# Side-chain changes in a nanobody against a bacterial SCP orthologue domain

The target is a bacterial SCP orthologue domain-containing protein from Bifidobacteriaceae: MSVILERDIKRGQCAWQSWRESAIKALGDGVEATQINSNILNISLSDEALAVRYSLYLLENKVPGCAVEVRVAPFGAVKILEGPASDPHNLTPPDVIELEPKVWLRLASGVTKWHQEQDFGNISAIGERDDLSDILPL

The starting binder is a nanobody (VHH): ELQLVESGGGLVQAGGSLTVSCAASGRTSSINAMGWSRQAPGKERELVAVITRLGAAAYADTVKGRFTISRDNAKNTLYLQMNSLKPEDTAMYYCAASLYRESFLDYWGQGTQVTVSG

The predicted pose of the binder on its target:
Amino acid sequence: MSVILERDIKRGQCAWQSWRESAIKALGDGVEATQINSNILNISLSDEALAVRYSLYLLENKVPGCAVEVRVAPFGAVKILEGPASDPHNLTPPDVIELEPKVWLRLASGVTKWHQEQDFGNISAIGERDDLSDILPL
Amino acid sequence: ELQLVESGGGLVQAGGSLTVSCAASGRTSSINAMGWSRQAPGKERELVAVITRLGAAAYADTVKGRFTISRDNAKNTLYLQMNSLKPEDTAMYYCAASLYRESFLDYWGQGTQVTVSG
Repeated sequence: MSVILERDIKRGQCAWQSWRESAIKALGDGVEATQINSNILNISLSDEALAVRYSLYLLENKVPGCAVEVRVAPFGAVKILEGPASDPHNLTPPDVIELEPKVWLRLASGVTKWHQEQDFGNISAIGERDDLSDILPL
Repeated sequence: ELQLVESGGGLVQAGGSLTVSCAASGRTSSINAMGWSRQAPGKERELVAVITRLGAAAYADTVKGRFTISRDNAKNTLYLQMNSLKPEDTAMYYCAASLYRESFLDYWGQGTQVTVSG
């Protein structure tokens, strides 16, 4: 089951593209990368929700699987990455990464790097697969 | 069928407080996230707050610090405590819900009017 319904995909794509474009412009205007959020970008809560859900959909398609759950409450969560060959039926509970919406959107758009958010304490991760730096930005 | 019924709206002076409520009935075990949207005359509907079953909440910056969303899962009731009300908060307030495995906040109530006089 997709984190975004088919009828919402176009709205989600537009919201995601707008968020990313606005964030890149804000960087060029001198806004500090770790301070970029939807408020500074003048983006509504509804459009932020769509941007999060669509970008999680992109992540799920990029690295499909059930080994890691990425949670961006309150807007959505997806499971990604293949488990080890020794657990082909996904009997082990997924590792969990939890991010605030602003942190996820910055990482997904390339505004910040994984280590920057990690150093600021903005990434909550449980398990071995606690680093998505090779997968991001989208 | 999931039904959402708002209540508690009314007229309040600027600077005042008001709590609106939303009672959910029907398919309530399938509810994941709930939220409040508002629509002022001549404006587009605005999502102002959202909360998960576990209590994780997010707010529009126009209301952050003044509004508090909460839910009572045992009673299937959603609340919005609105403090420091301003005339620009005048709007019809709609309860919204996401069912598990469905679109985000796709179910809506009829709304309750909040009018802030100033």

Residues are numbered sequentially along each chain, not by an antibody scheme. The site combines the target's N-terminal loop, helical residues including R7, A49 and R53, and the loop residue P74 beside F75 on a strand.

From the binder's CDR3, F104 lies against target A49, R53 and F75, S103 meets target L5, and D106 forms a salt bridge with target R7. In CDR2, V50, T52 and A58 gather around target P74. Framework L47 touches target L45 and S46, and framework D61 touches target N39.

All structures and shifts in binding here come from computation, not measurement. Each variant is built on and compared with the working design, the best one so far.

## A to Y at position 56, F to E at position 104

A56 in CDR2 grazes target A73 and P74, while F104 rests against target A49, R53 and F75. What happens when the first gains a ring and the second trades its ring for an acid?

Predicted affinity is lower, and no reliable bound structure emerges. Glutamate might seem a partner for target R53, but it probably suits the nonpolar A49 and F75 poorly. Either change could be responsible, and neither is kept.

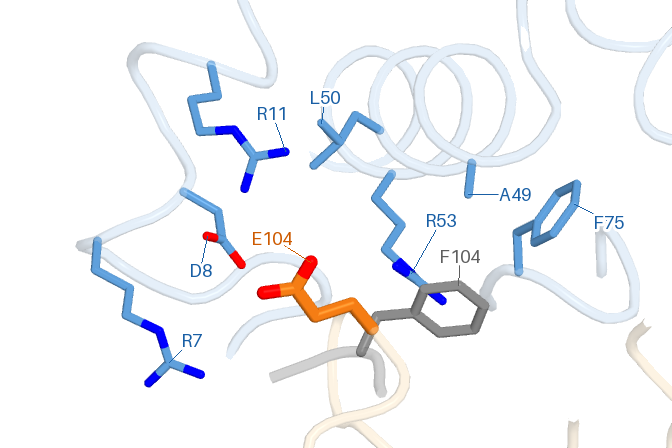
F to E at position 104, with the old side chain gray, the new one orange, and target residues including A49, R53 and F75 blue. Each close-up shows one of several predicted models, with close polar atoms joined by dashes; a bond that most other predictions lack is treated as absent in the text.

## Y to I at position 59, F to Y at position 104

Y59 in CDR2 only brushes target L45, and F104 meets target A49, R53 and F75. How does isoleucine at 59 fare alongside an added hydroxyl at 104?

The pair is expected to help, and this variant becomes the working design. I59 still only brushes target L45. Y104 keeps the ring's contacts and adds a hydrogen bond to the backbone of target P74. Since the changes come together, this variant cannot assign credit to either.

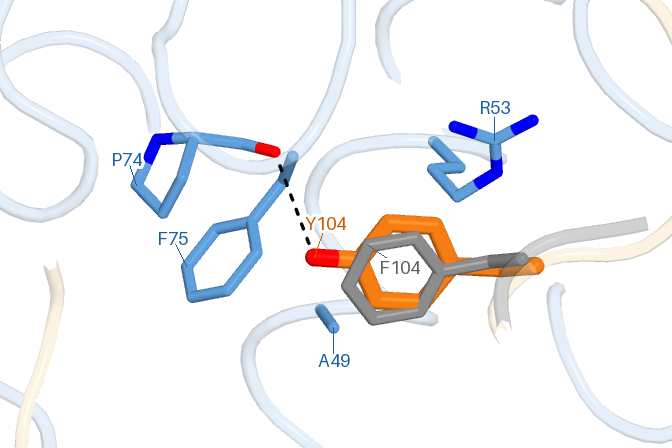
F to Y at position 104, with target A49, R53, P74 and F75.

## E to Y at position 102, Y to T at position 104

E102 in CDR3 has marginal contact with target L5 and R53. Y104 covers target A49, R53 and F75 and bonds to the P74 backbone. What if the tyrosine sits at 102 instead, leaving threonine at 104?

This variant has lower predicted affinity and is set aside. Its placement is uncertain, but a plausible reading is that a ring at 102 cannot replace the one lost at 104.

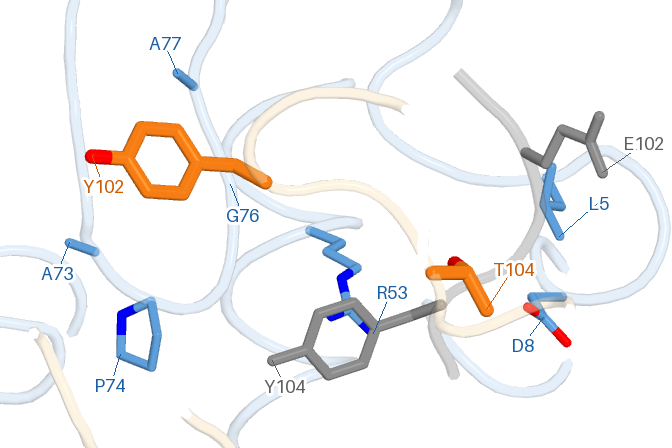
Y to T at position 104 and E to Y at position 102, with target residues including L5, R53 and P74.

## D to A at position 106

D106 in CDR3 makes the salt bridge to target R7. What follows from trimming it to a methyl group?

Predicted affinity is far lower, so D106 stays. The complex cannot be modelled with confidence, but alanine has no way to pair with arginine, and the lost charge is the likely cause.

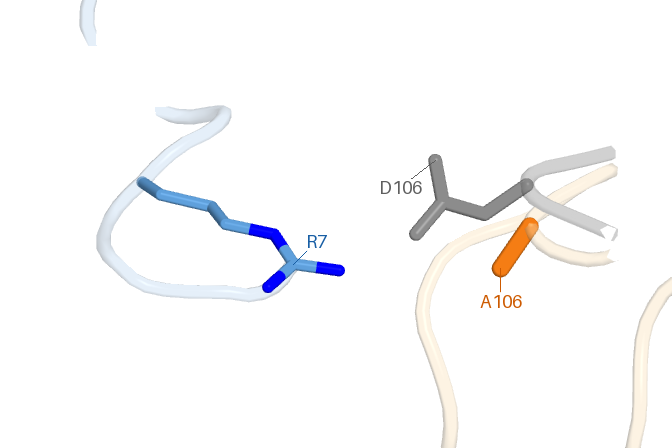
D to A at position 106, laid onto the working design's pose beside target R7.

## A to I at position 58, S to Y at position 103

In the working design, A58 sits against target P74 and F75, while S103 touches target L5 and hydrogen-bonds to target R7 and D8. How do larger side chains fare at both?

Together they are expected to hurt badly, and both are dropped. No dependable binding mode appears. Crowding at either position, or loss of the serine's hydrogen bonds, could explain the result.

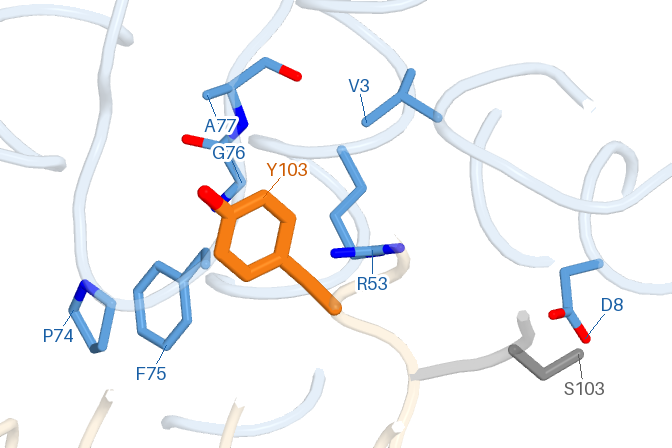
S to Y at position 103, overlaid on the working design's pose, with target residues including D8, R53 and F75.

## Y to S at position 104

Y104 contacts target A49, R53 and F75 and bonds to the backbone of target P74. Can serine, which also carries a hydroxyl, do the same job?

With serine, predicted affinity is much lower and the pose is unreliable, so Y104 remains. This single change suggests that a hydroxyl on a short side chain is no substitute for the ring's broad surface.

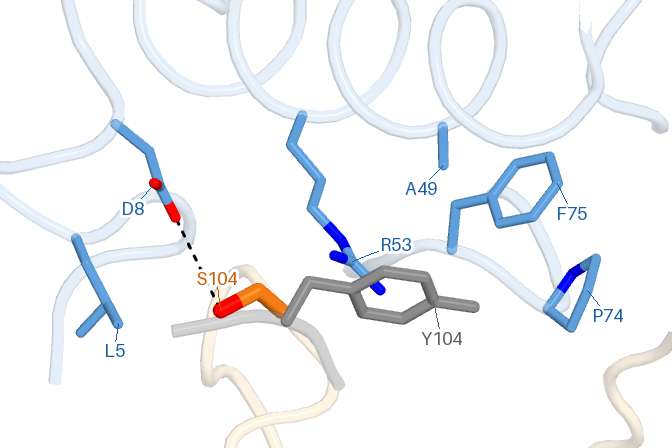
Y to S at position 104, with target residues including A49, R53, P74 and F75.

## S to H at position 103

S103 lies against target L5 and hydrogen-bonds to target R7 and D8. What does histidine, a larger hydrogen-bonding residue, do here?

The change is expected to hurt greatly and is not kept. There is no trustworthy structure to inspect, but the imidazole ring may be too bulky for the space serine occupies.

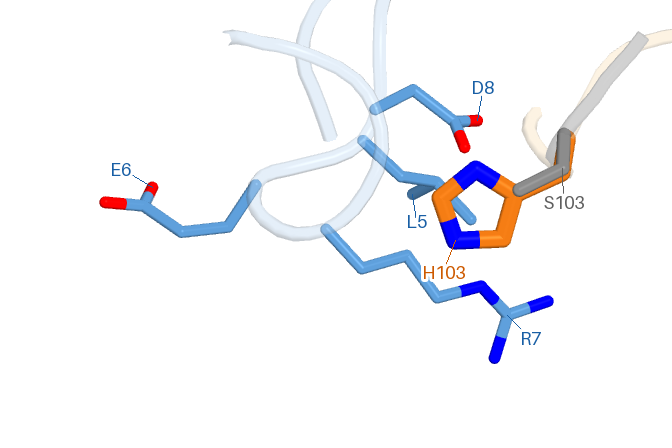
S to H at position 103, laid onto the working design's pose, with target L5, E6, R7 and D8.

## D to N at position 106

D106 pairs with target R7. What happens with asparagine, which has nearly the same shape but no charge?

Predicted affinity is far lower, with no well-defined complex, and aspartate is retained. Because size is preserved and hydrogen bonding remains possible, this points to the negative charge more clearly than alanine does.

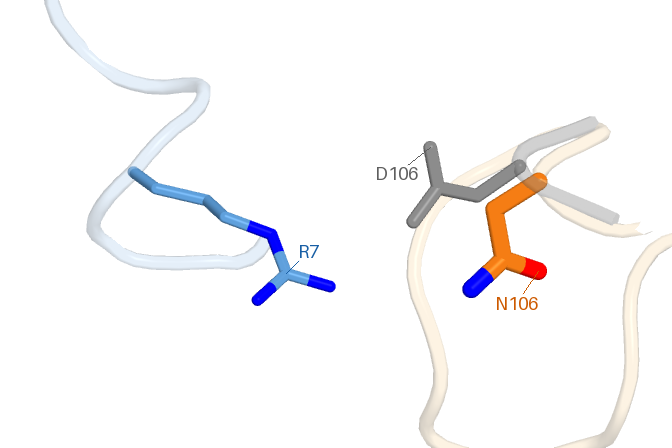
D to N at position 106, with target R7.

## V to F at position 50

V50 in CDR2 rests on target P74. Aromatic rings often stack against proline, so how does phenylalanine fare?

It is expected to hurt severely, and V50 stays. The binder no longer settles into a clear position. With binder T52 and A58 also around that proline, there is probably too little room for a ring.

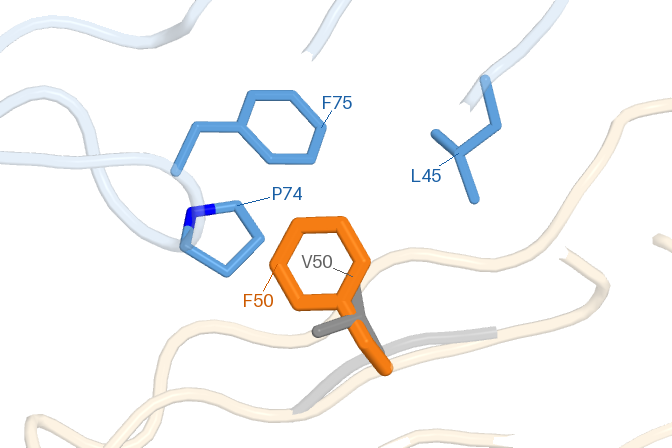
V to F at position 50, overlaid on the working design's pose, with target L45, P74 and F75.

## Y to R at position 104

Y104 spans target A49, R53 and F75 and reaches the P74 backbone. Can arginine, also large and a hydrogen-bond donor, stand in?

Predicted affinity is much lower, and the variant is discarded without a credible pose. Size alone seems insufficient: arginine lacks the aromatic ring and would bring positive charge close to target R53.

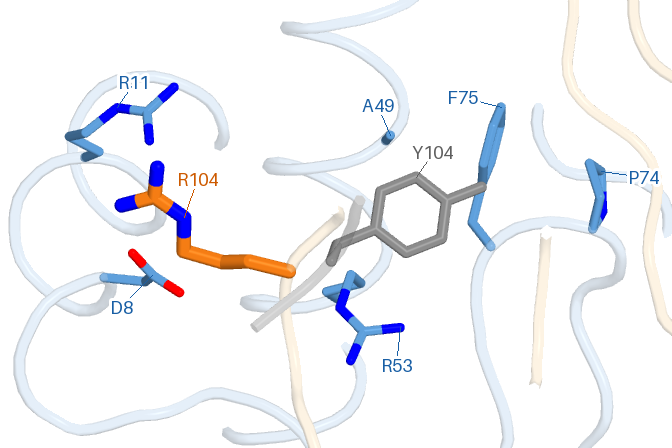
Y to R at position 104, laid onto the working design's pose, with target residues including D8, A49, R53 and F75.

## D to Q at position 106

D106 holds target R7 through a salt bridge. What does a longer, neutral amide offer?

Glutamine is expected to hurt, though less than alanine or asparagine, and D106 stays. Its contacts cannot be assigned, so the milder loss is unexplained, but all three replacements remove the charge.

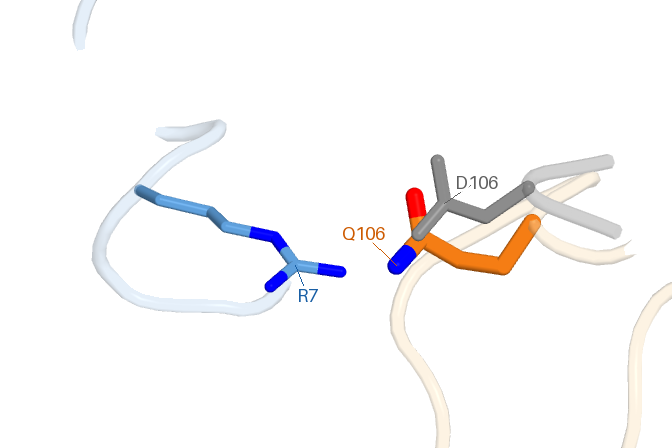
D to Q at position 106, overlaid on the working design's pose beside target R7.

## Y to N at position 104

Y104 combines contact with target A49, R53 and F75 with a hydrogen bond to target P74. How does a compact amide compare?

Asparagine leaves predicted affinity far lower and the binding geometry unresolved, so it is dropped. Like serine, it is probably too small and polar to cover this patch.

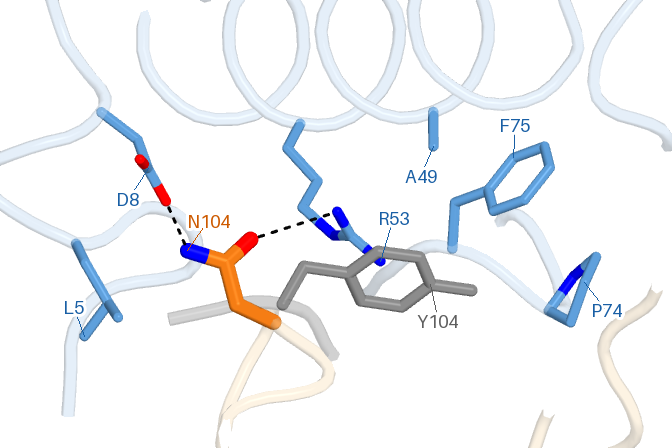
Y to N at position 104, with target residues including A49, R53, P74 and F75.

## R to F at position 101, D to W at position 106

R101 in CDR3 hydrogen-bonds to the backbone of target M1, and D106 pairs with target R7. What if both charged residues become aromatic?

The combination is expected to hurt greatly, gives no convincing complex and is not kept. Losing the salt bridge could be enough, judging by the single changes at 106, so little can be concluded about F101.

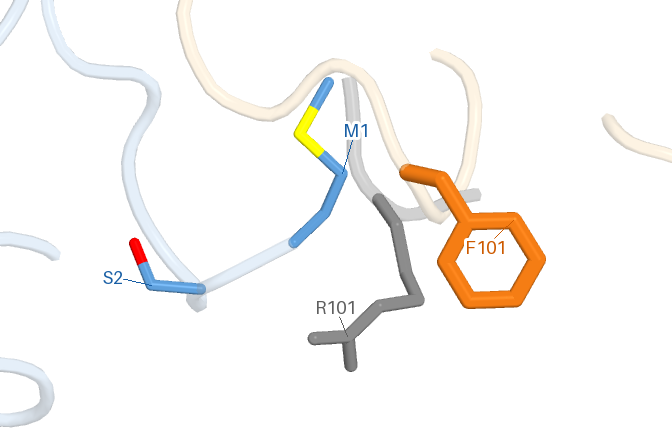
R to F at position 101, laid onto the working design's pose, with target M1 and S2.

## Y to F at position 104

Y104 lies against target A49, R53 and F75, with a hydrogen bond to the P74 backbone. What does removing just its hydroxyl do?

Predicted affinity is higher, and F104 enters the working design. The ring keeps its contacts while the hydrogen bond disappears. Perhaps that bond does not repay the cost of stripping water from the hydroxyl.

The design now differs from the start only by Y to I at position 59, so the earlier gain traces to that change. Its faint contact with target L45 does not explain why.

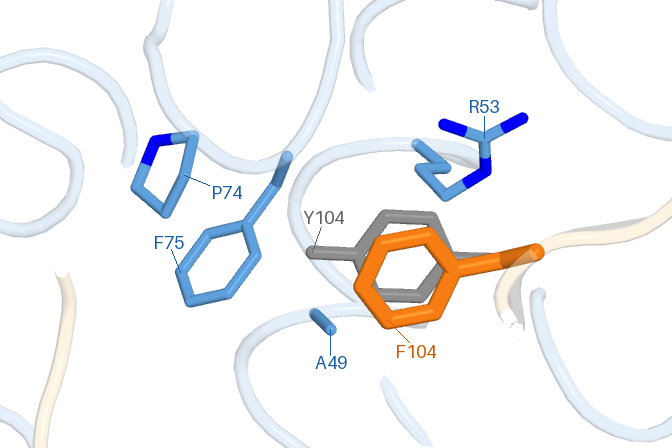
Y to F at position 104, with target A49, R53, P74 and F75.

## R to P at position 101

In the current working design, R101 only skims target M1. How does proline, which restricts the backbone, affect this part of CDR3?

Proline is expected to help and is carried forward. Binder P101 and E102 each gain a backbone hydrogen bond to target R53, while S103 loses its bond to target D8. The likely explanation is a loop shape that presents its backbone to target R53.

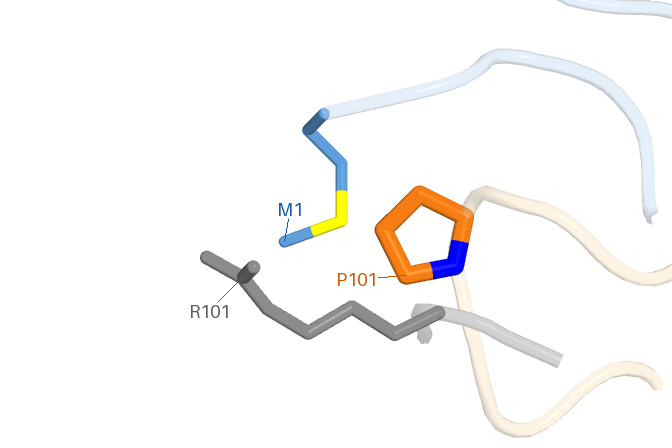
R to P at position 101, with target M1.

## T to D at position 52

T52 in CDR2 touches target P74. What comes of placing an acid there?

The variant has higher predicted affinity and becomes the working design. D52 touches the same proline, so the contacts do not explain the gain. Attraction to nearby target R71 is possible, though no salt bridge is seen.

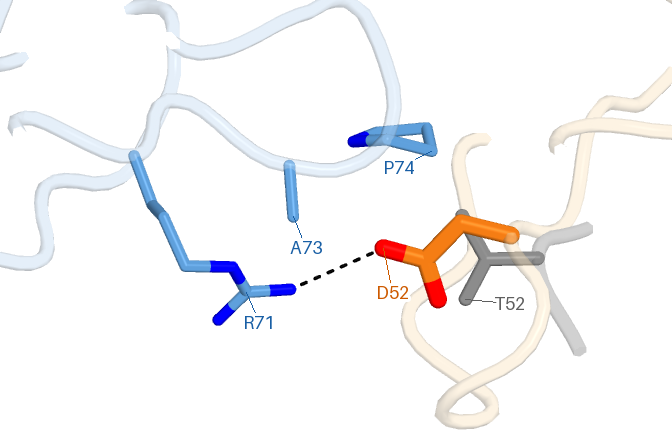
T to D at position 52, with target R71, A73 and P74.

## S to F at position 29, Y to S at position 100

Neither S29 in CDR1 nor Y100 in CDR3 makes lasting contact with the target. What happens when one gains a ring and the other loses one?

Predicted affinity is higher, and both changes are kept. Neither new residue touches the target consistently. An indirect effect on loop shape is conceivable, but the two contributions cannot be separated.

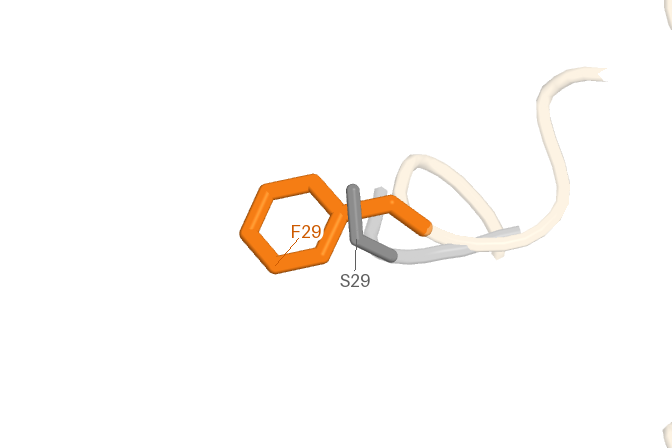
S to F at position 29, with no target residue close enough to be drawn.

## The resulting design and what this target wants

The best design overall is this last variant: ELQLVESGGGLVQAGGSLTVSCAASGRTFSINAMGWSRQAPGKERELVAVIDRLGAAAIADTVKGRFTISRDNAKNTLYLQMNSLKPEDTAMYYCAASLSPESFLDYWGQGTQVTVSG

It carries F29, D52, I59, S100 and P101. Its predicted affinity is far higher than that of the start, and its interface is modelled with confidence.

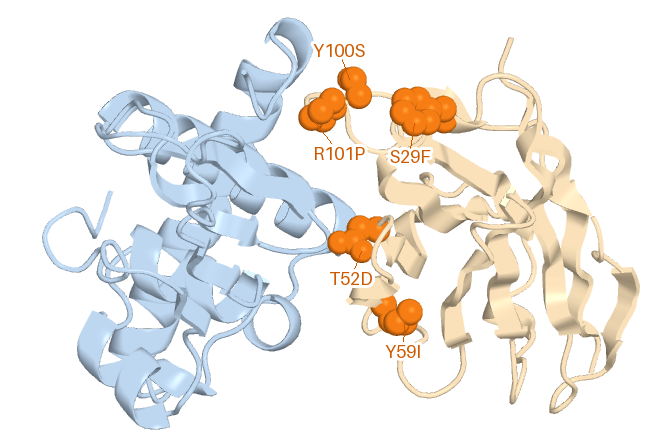
The whole final complex, with the target pale blue, the binder pale orange, and side chains that differ from the start as orange spheres.

The predictions favor an interface anchored by two CDR3 side chains: an aromatic ring at 104, preferably phenylalanine, against target A49, R53 and F75, and aspartate at 106 paired with target R7. They also favor proline at 101 and a small serine at 103. In the final model, the backbone of binder residues 101 to 103 hydrogen-bonds to target R53, and E102 shares a backbone-to-backbone bond with target L5.

Around target P74 and F75, the favored design uses compact CDR2 residues, V50, D52 and A58, while framework L47, A60 and D61 cover target L45, S46 and N39. Isoleucine at 59 and the pairing of F29 with S100 are also favored, for reasons the contacts leave open.

The predictions argue against small polar or charged residues at 104, neutral replacements at 106, and bulky rings at 50 or 103. They also caution against assuming that an extra hydrogen bond improves a design, since the plain ring at 104 does better without one.